# Minibinder edits against a bacterial DUF1214 domain-containing protein

The binder covered a surface of strands and loops on a bacterial DUF1214 domain-containing protein, where aromatic side chains lay among small polar residues and lysines. It was a 71-residue minibinder that met this surface with two helices. All structures and binding effects were computed with a model, and none was measured.

Target: MFENRPTETQYFYTDNDASGTQMSGGESYEITFAPGQEPPVDGFWSLTLYNDKHLFHANELKRYSLGTKNKDLKRNPDGSLTLYAGAKSPGSDKEANWLPAPDGTFSLYIRAYWGKEPILDGSWQPPSIKRRA

Starting binder: GMSEEEKEERRDLIYELFDLMGNVNFALDILKERVKDAKSPKDVKEIVKEQKEELKFLIKQMIKVMKKLAQ

This is the structural model for those sequences.
Amino acid sequence: MFENRPTETQYFYTDNDASGTQMSGGESYEITFAPGQEPPVDGFWSLTLYNDKHLFHANELKRYSLGTKNKDLKRNPDGSLTLYAGAKSPGSDKEANWLPAPDGTFSLYIRAYWGKEPILDGSWQPPSIKRRA
Amino acid sequence: GMSEEEKEERRDLIYELFDLMGNVNFALDILKERVKDAKSPKDVKEIVKEQKEELKFLIKQMIKVMKKLAQ
Repeated sequence: MFENRPTETQYFYTDNDASGTQMSGGESYEITFAPGQEPPVDGFWSLTLYNDKHLFHANELKRYSLGTKNKDLKRNPDGSLTLYAGAKSPGSDKEANWLPAPDGTFSLYIRAYWGKEPILDGSWQPPSIKRRA
Repeated sequence: GMSEEEKEERRDLIYELFDLMGNVNFALDILKERVKDAKSPKDVKEIVKEQKEELKFLIKQMIKVMKKLAQ
């Protein structure tokens, strides 16, 4: 009869890009949620970046995460959402979607708050992270 | 009452508090793991110093959000 309340957070974590290579801010990365495939939540989600000590990376944008609360995120014409991680800006037209990284290794976390059933049963999974050439 | 925009803004601020608490929990998990793996009391002291500064920053952000929510 005792049940867990569904208000709990699900975490998704990676150090690596789609090739299995550890991410480093000297490279540039894209995290693309296909149309309708942003984390399915009743609440909100966030993508947070941590340095190699798993601490926030201080940056001039004072930006430590991107997600539902960022009203200025730009979506692609097909409805997909691409976020960028790296030490170098991906360009001024992409800055709203940029999560600055240190020059060295870093990690990415997705937190999904009040996740819908696909979060809870695992049928939704985060996208692979594409390293830009 | 409040407009729909004011209600959404306050909900976003409350959500920000939840996200900040998630970061607090993460920082404590990291502290636990780093202390477990530490090789000396000197290493522990440095670990605690770094994690304390992160926690102080997070708490300051939470206080700022609470102030905005009260406006």

Each mutant was made from, and compared with, the best design so far, called the parent. All edited residues belonged to the binder.

Mutant 1. E54V replaced a second-helix glutamate that packed against the target's Leu55 and Phe56 and hydrogen-bonded to the Phe56 backbone. Predicted affinity was far lower than the parent's. Valine kept only the Leu55 contact, probably being too short to reach Phe56, and its side chain could not hydrogen-bond.

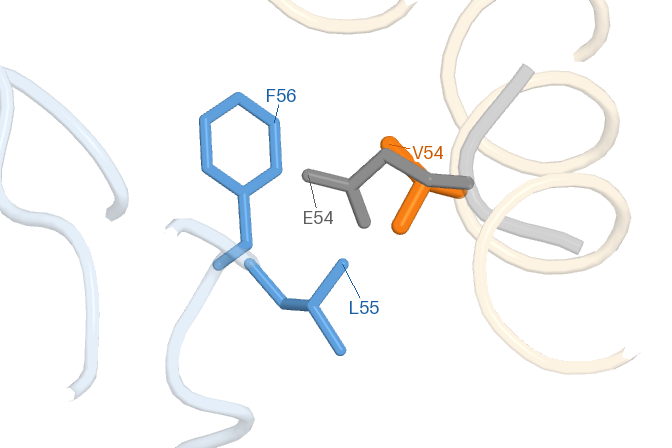
E54V beside Leu55 and Phe56, with the old side chain gray, the new one orange and target residues blue. In every panel, a dashed line is a polar contact in that particular model; the text counts only contacts that most of the models share.

Mutant 2. E54Q exchanged the same glutamate for its amide. With it in place, modelled binding was about the same as the parent's. Glutamine preserved the packing and the bond to the target's Phe56 backbone, suggesting that reach and hydrogen bonding mattered more than charge. The parent was kept.

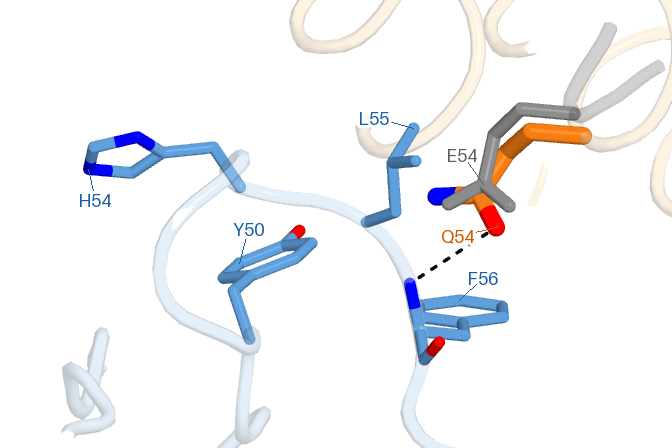
E54Q with the target's Tyr50, His54, Leu55 and Phe56.

Mutant 3. F18D and Q51Y came together. Phe18, in the first helix, lay against the target's Phe44, Tyr113 and Trp114, while Gln51, in the second, grazed Lys53 and Leu55. Computed binding afterwards was much weaker. Asp18 retained only Tyr113, while Tyr51 packed against Leu55 and bonded to the Lys53 backbone. A charge probably suited the aromatic patch poorly, though the tyrosine may have shared the blame.

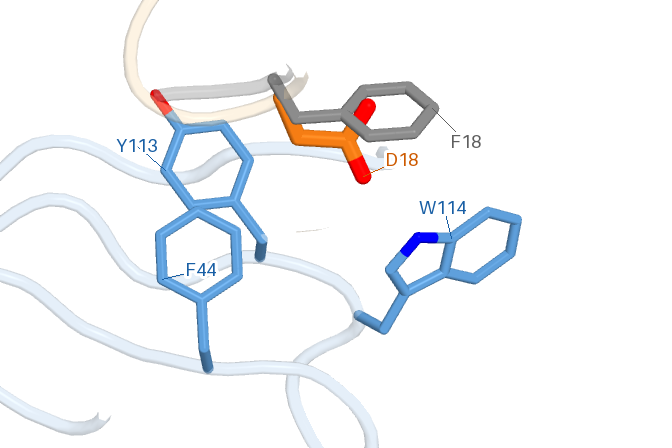
F18D with the target's Phe44, Tyr113 and Trp114.

Mutant 4. F26Y and E54R changed a first-helix ring resting on the target's Tyr50, His54 and Tyr109, and the glutamate that held Phe56. The pair was predicted to hurt binding badly. Tyr26 kept the ring's contacts and added a hydrogen bond to the target's His54. Arg54 turned toward that histidine and left Phe56, a loss that echoed mutant 1 and was the likelier cause.

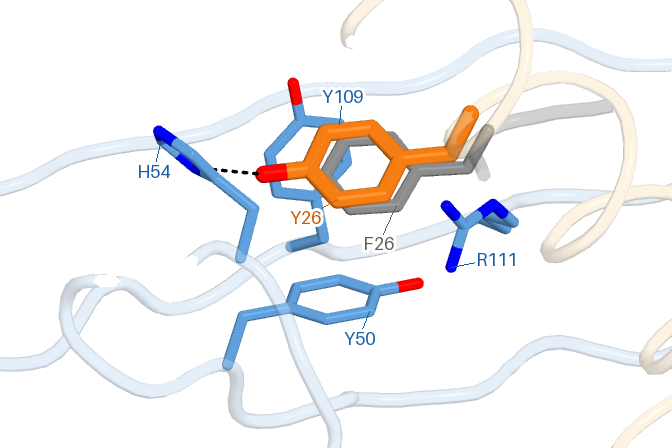
F26Y with the target's Tyr50, His54, Tyr109 and Arg111.

Mutant 5. E8V and F18V replaced a first-helix glutamate salt-bridged to the target's Lys71 and the ring on the aromatic patch. Expected affinity stood about level with the parent's. Val8 hardly reached Lys71, and Val18 held Phe44 and Tyr113 but not Trp114. Neither the bridge nor the full ring seemed essential, and the parent stayed.

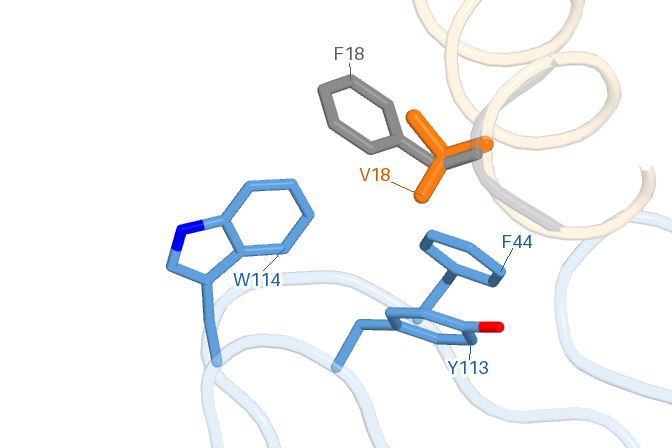
F18V with the target's Phe44, Tyr113 and Trp114.

Mutant 6. E8D shortened the acid that paired with the target's Lys71. Predicted affinity was similar to the parent's. Asp8 made no lasting target contact, again suggesting that this bridge contributed little. The edit was not kept.

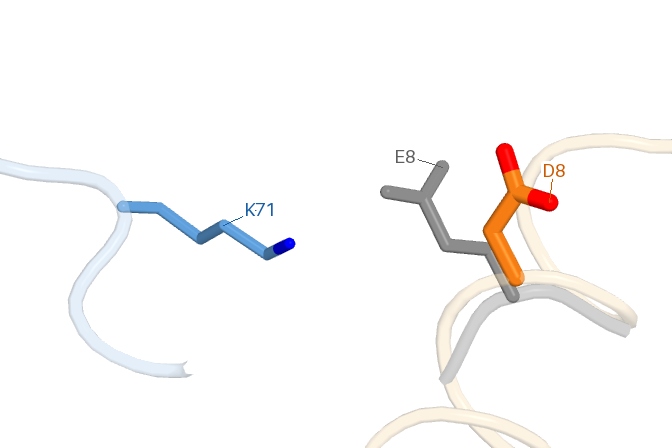
E8D near the target's Lys71.

Mutant 7. F18M and Q51N altered the ring on the aromatic patch and the glutamine skirting the target's Lys53 and Leu55. With both in place, modelled binding roughly matched the parent's. Met18 packed against Phe44 and Trp114, and Asn51 only brushed Leu55. Another nonpolar side chain apparently sufficed at position 18, but the parent remained.

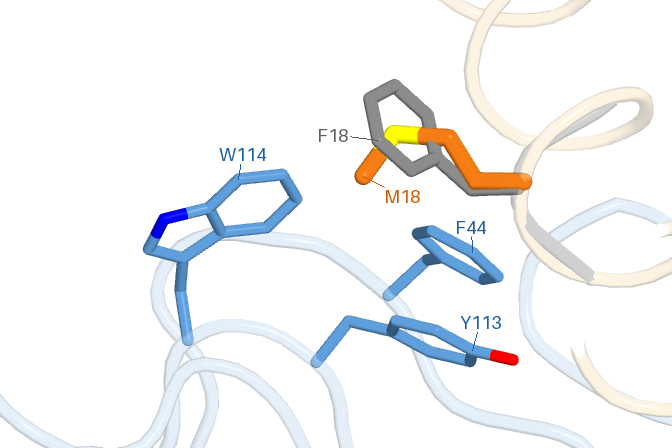
F18M with the target's Phe44, Tyr113 and Trp114.

Mutant 8. E16D and F18I changed a first-helix glutamate that scarcely met the target's Lys69 and, again, the ring on the aromatic patch. Computed binding afterwards was stronger. Asp16 packed against Lys69 and formed a salt bridge with it, while Ile18 touched the target's Phe44, Tyr113 and Trp114. The shorter acid may have placed its charge better, but neither edit was tested alone. Both were carried forward.

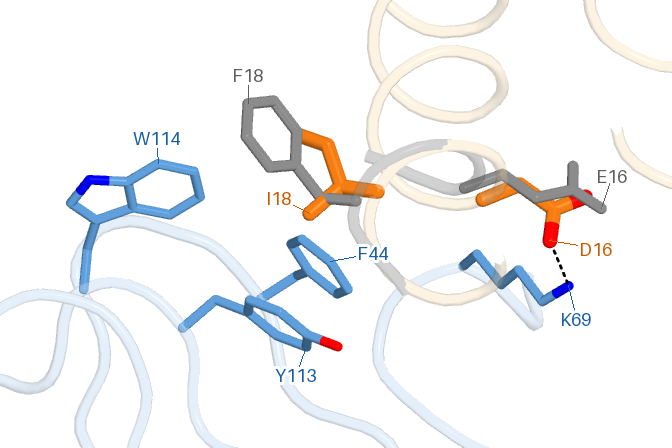
F18I and E16D with the target's Phe44, Lys69, Tyr113 and Trp114.

Mutant 9. I18W and Q51R enlarged the isoleucine on the aromatic patch and the glutamine near the target's Lys53 and Leu55. They were predicted to weaken binding sharply. Trp18 lacked the Tyr113 contact, Arg51 bonded to the target's backbone at Lys53 and His54, and the binder's Glu54 lost its hold on Phe56. Arginine may have displaced that glutamate, although tryptophan's bulk could also have contributed.

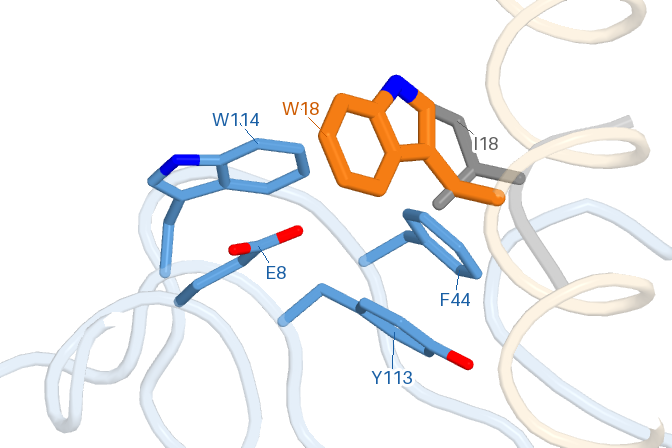
I18W with the target's Glu8, Phe44, Tyr113 and Trp114.

Mutant 10. D12L replaced a first-helix aspartate salt-bridged to the target's Lys71. Expected affinity stood above the parent's. Leucine packed against the target's Thr68, Lys69 and Lys71, and the binder's Tyr15 also reached Thr68, while its Glu8 lost the bridge to Lys71. Lysines have long nonpolar stems, and covering them probably gained more than the exposed charge pairs had provided. This mutant became the parent.

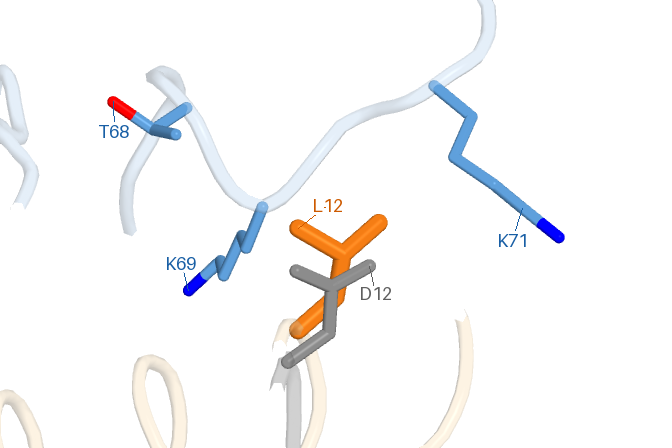
D12L with the target's Thr68, Lys69 and Lys71.

Mutant 11. N23H replaced a first-helix asparagine that hydrogen-bonded to the target's Tyr50 and lay against Phe56. Predicted affinity was lower than the parent's. Histidine kept both contacts, added packing with Thr48 and bonded to Arg111. The contacts did not explain the decline, though the ring may have been a tight fit.

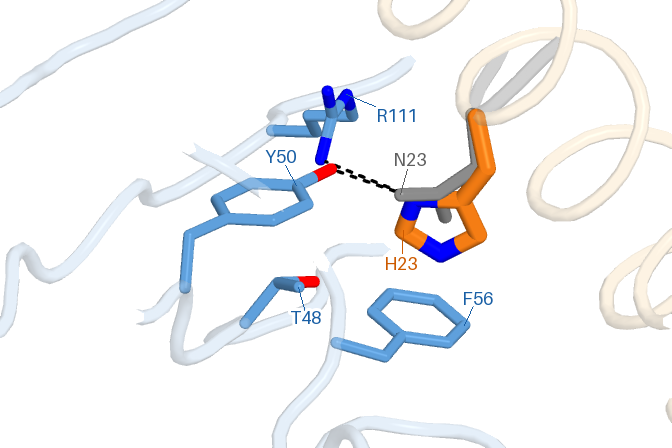
N23H with the target's Thr48, Tyr50, Phe56 and Arg111.

Mutant 12. N23Y put a larger ring in place of that asparagine, beside the target's Tyr50 and Phe56. With it, modelled binding was weaker than the parent's. Tyrosine packed against Thr48, Phe56 and Arg111 and bonded to Ser65 instead of Tyr50. Since histidine had kept the Tyr50 bond and still fallen short, bulk was the more plausible shared problem.

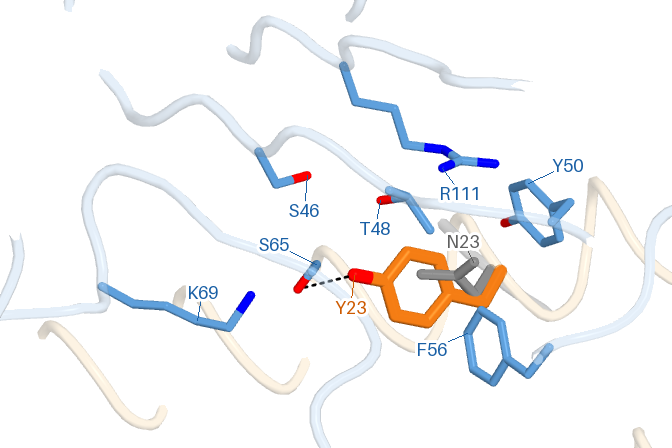
N23Y with target residues including Thr48, Tyr50, Phe56, Ser65 and Arg111.

Mutant 13. D16W and E54I removed the acids that engaged the target's Lys69 and Phe56. Computed binding afterwards was far weaker. The binder adopted a different pose, with Trp16 on the target's Tyr50, His54 and Phe56, and Ile54 on Tyr113 and Trp114. Trading both polar contacts for hydrophobic side chains probably undermined the original arrangement.

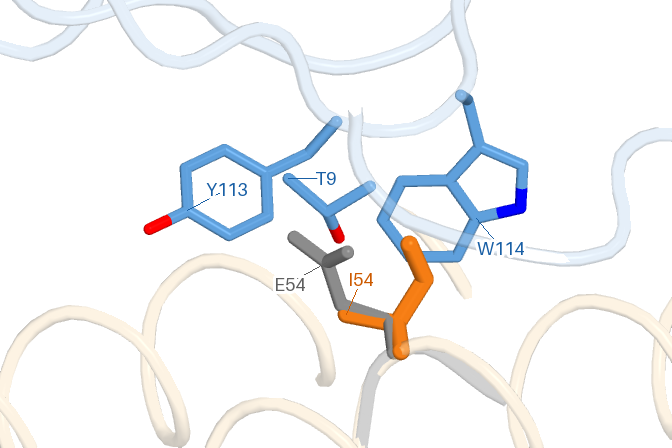
E54I with the target's Thr9, Tyr113 and Trp114, the old binder laid onto the new pose.

Mutant 14. G22S and F57L changed a first-helix glycine only marginally in contact with the target's Tyr11, Arg111 and Tyr113, and a second-helix ring against Phe56 and Tyr64. The pair was predicted to help binding. Ser22 hydrogen-bonded to Tyr113, and Leu57 retained both of the ring's partners. Serine may have filled a small polar gap, but its share could not be separated from leucine's. Both were carried forward.

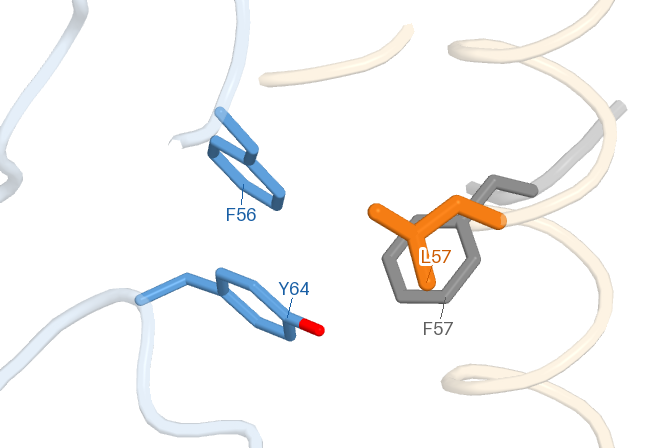
F57L with the target's Phe56 and Tyr64.

Mutant 15. E9N and E54W replaced a first-helix glutamate salt-bridged to the target's Lys71 and the glutamate bonded to the Phe56 backbone. Expected affinity stood below the parent's. Asn9 hydrogen-bonded to Lys71, and Trp54 spread over the target's Tyr50, His54, Leu55 and Phe56 without the backbone bond. Wider packing apparently did not make up for losing that bond, the salt bridge, or both.

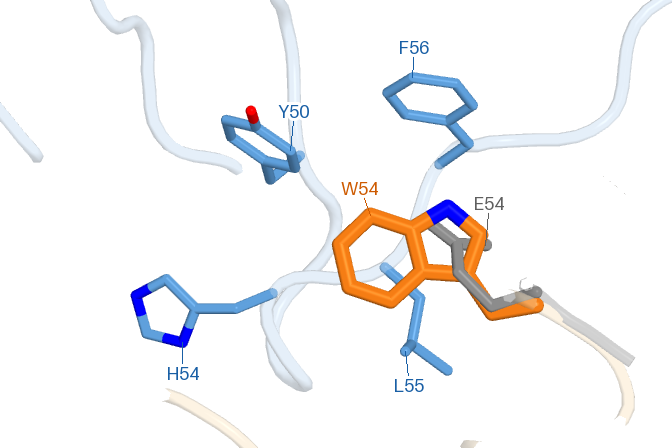
E54W with the target's Tyr50, His54, Leu55 and Phe56.

Mutant 16. D19A trimmed a first-helix aspartate that hydrogen-bonded to the target's Ser46 and Tyr113. Predicted affinity was far lower than the parent's. Alanine only grazed Phe44 and Tyr113, suggesting that the carboxylate's bonds to those two hydroxyls had anchored the helix.

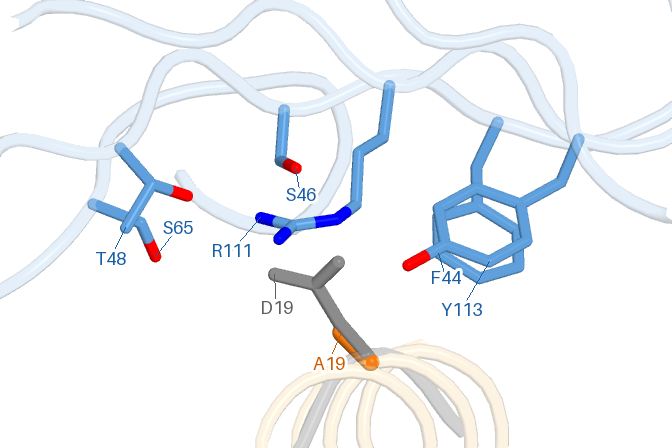
D19A with the target's Phe44, Ser46, Thr48, Ser65, Arg111 and Tyr113.

The best design was mutant 14, carrying D12L, E16D, F18I, G22S and F57L. It was predicted to bind far better than the starting binder, with a confidently modelled interface.

Final binder: GMSEEEKEERRLLIYDLIDLMSNVNFALDILKERVKDAKSPKDVKEIVKEQKEELKLLIKQMIKVMKKLAQ

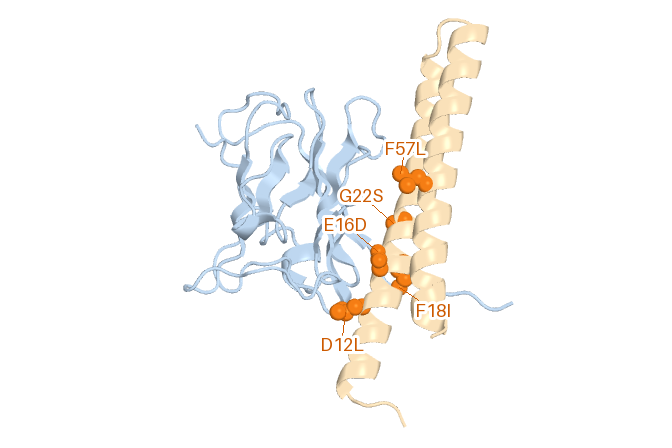
The final complex, with the target pale blue, the binder pale orange and side chains differing from the start as orange spheres.

The predictions favored two polar anchors on the binder: Asp19 for the target's Ser46 and Tyr113, and glutamate or glutamine at position 54 for the Phe56 backbone. At binder position 23, compact asparagine did better than either ring. Leucine at 12 suited the target's Thr68, Lys69 and Lys71 better than aspartate, and moderately sized nonpolar residues at 18 suited the patch around Phe44. The binder's Asp16, Ser22 and Leu57 were favored only as members of pairs, its Phe26 remained against the target's Tyr50, His54 and Tyr109, and its Glu8 appeared dispensable.

The predictions argued against removing either anchor or adding bulk at binder position 23. With less certainty, because the edits were paired, they also disfavored aspartate or tryptophan at 18 and large side chains at 51. Extra contacts often accompanied weaker predicted binding, so the favored changes were modest ones that left the anchoring hydrogen bonds intact.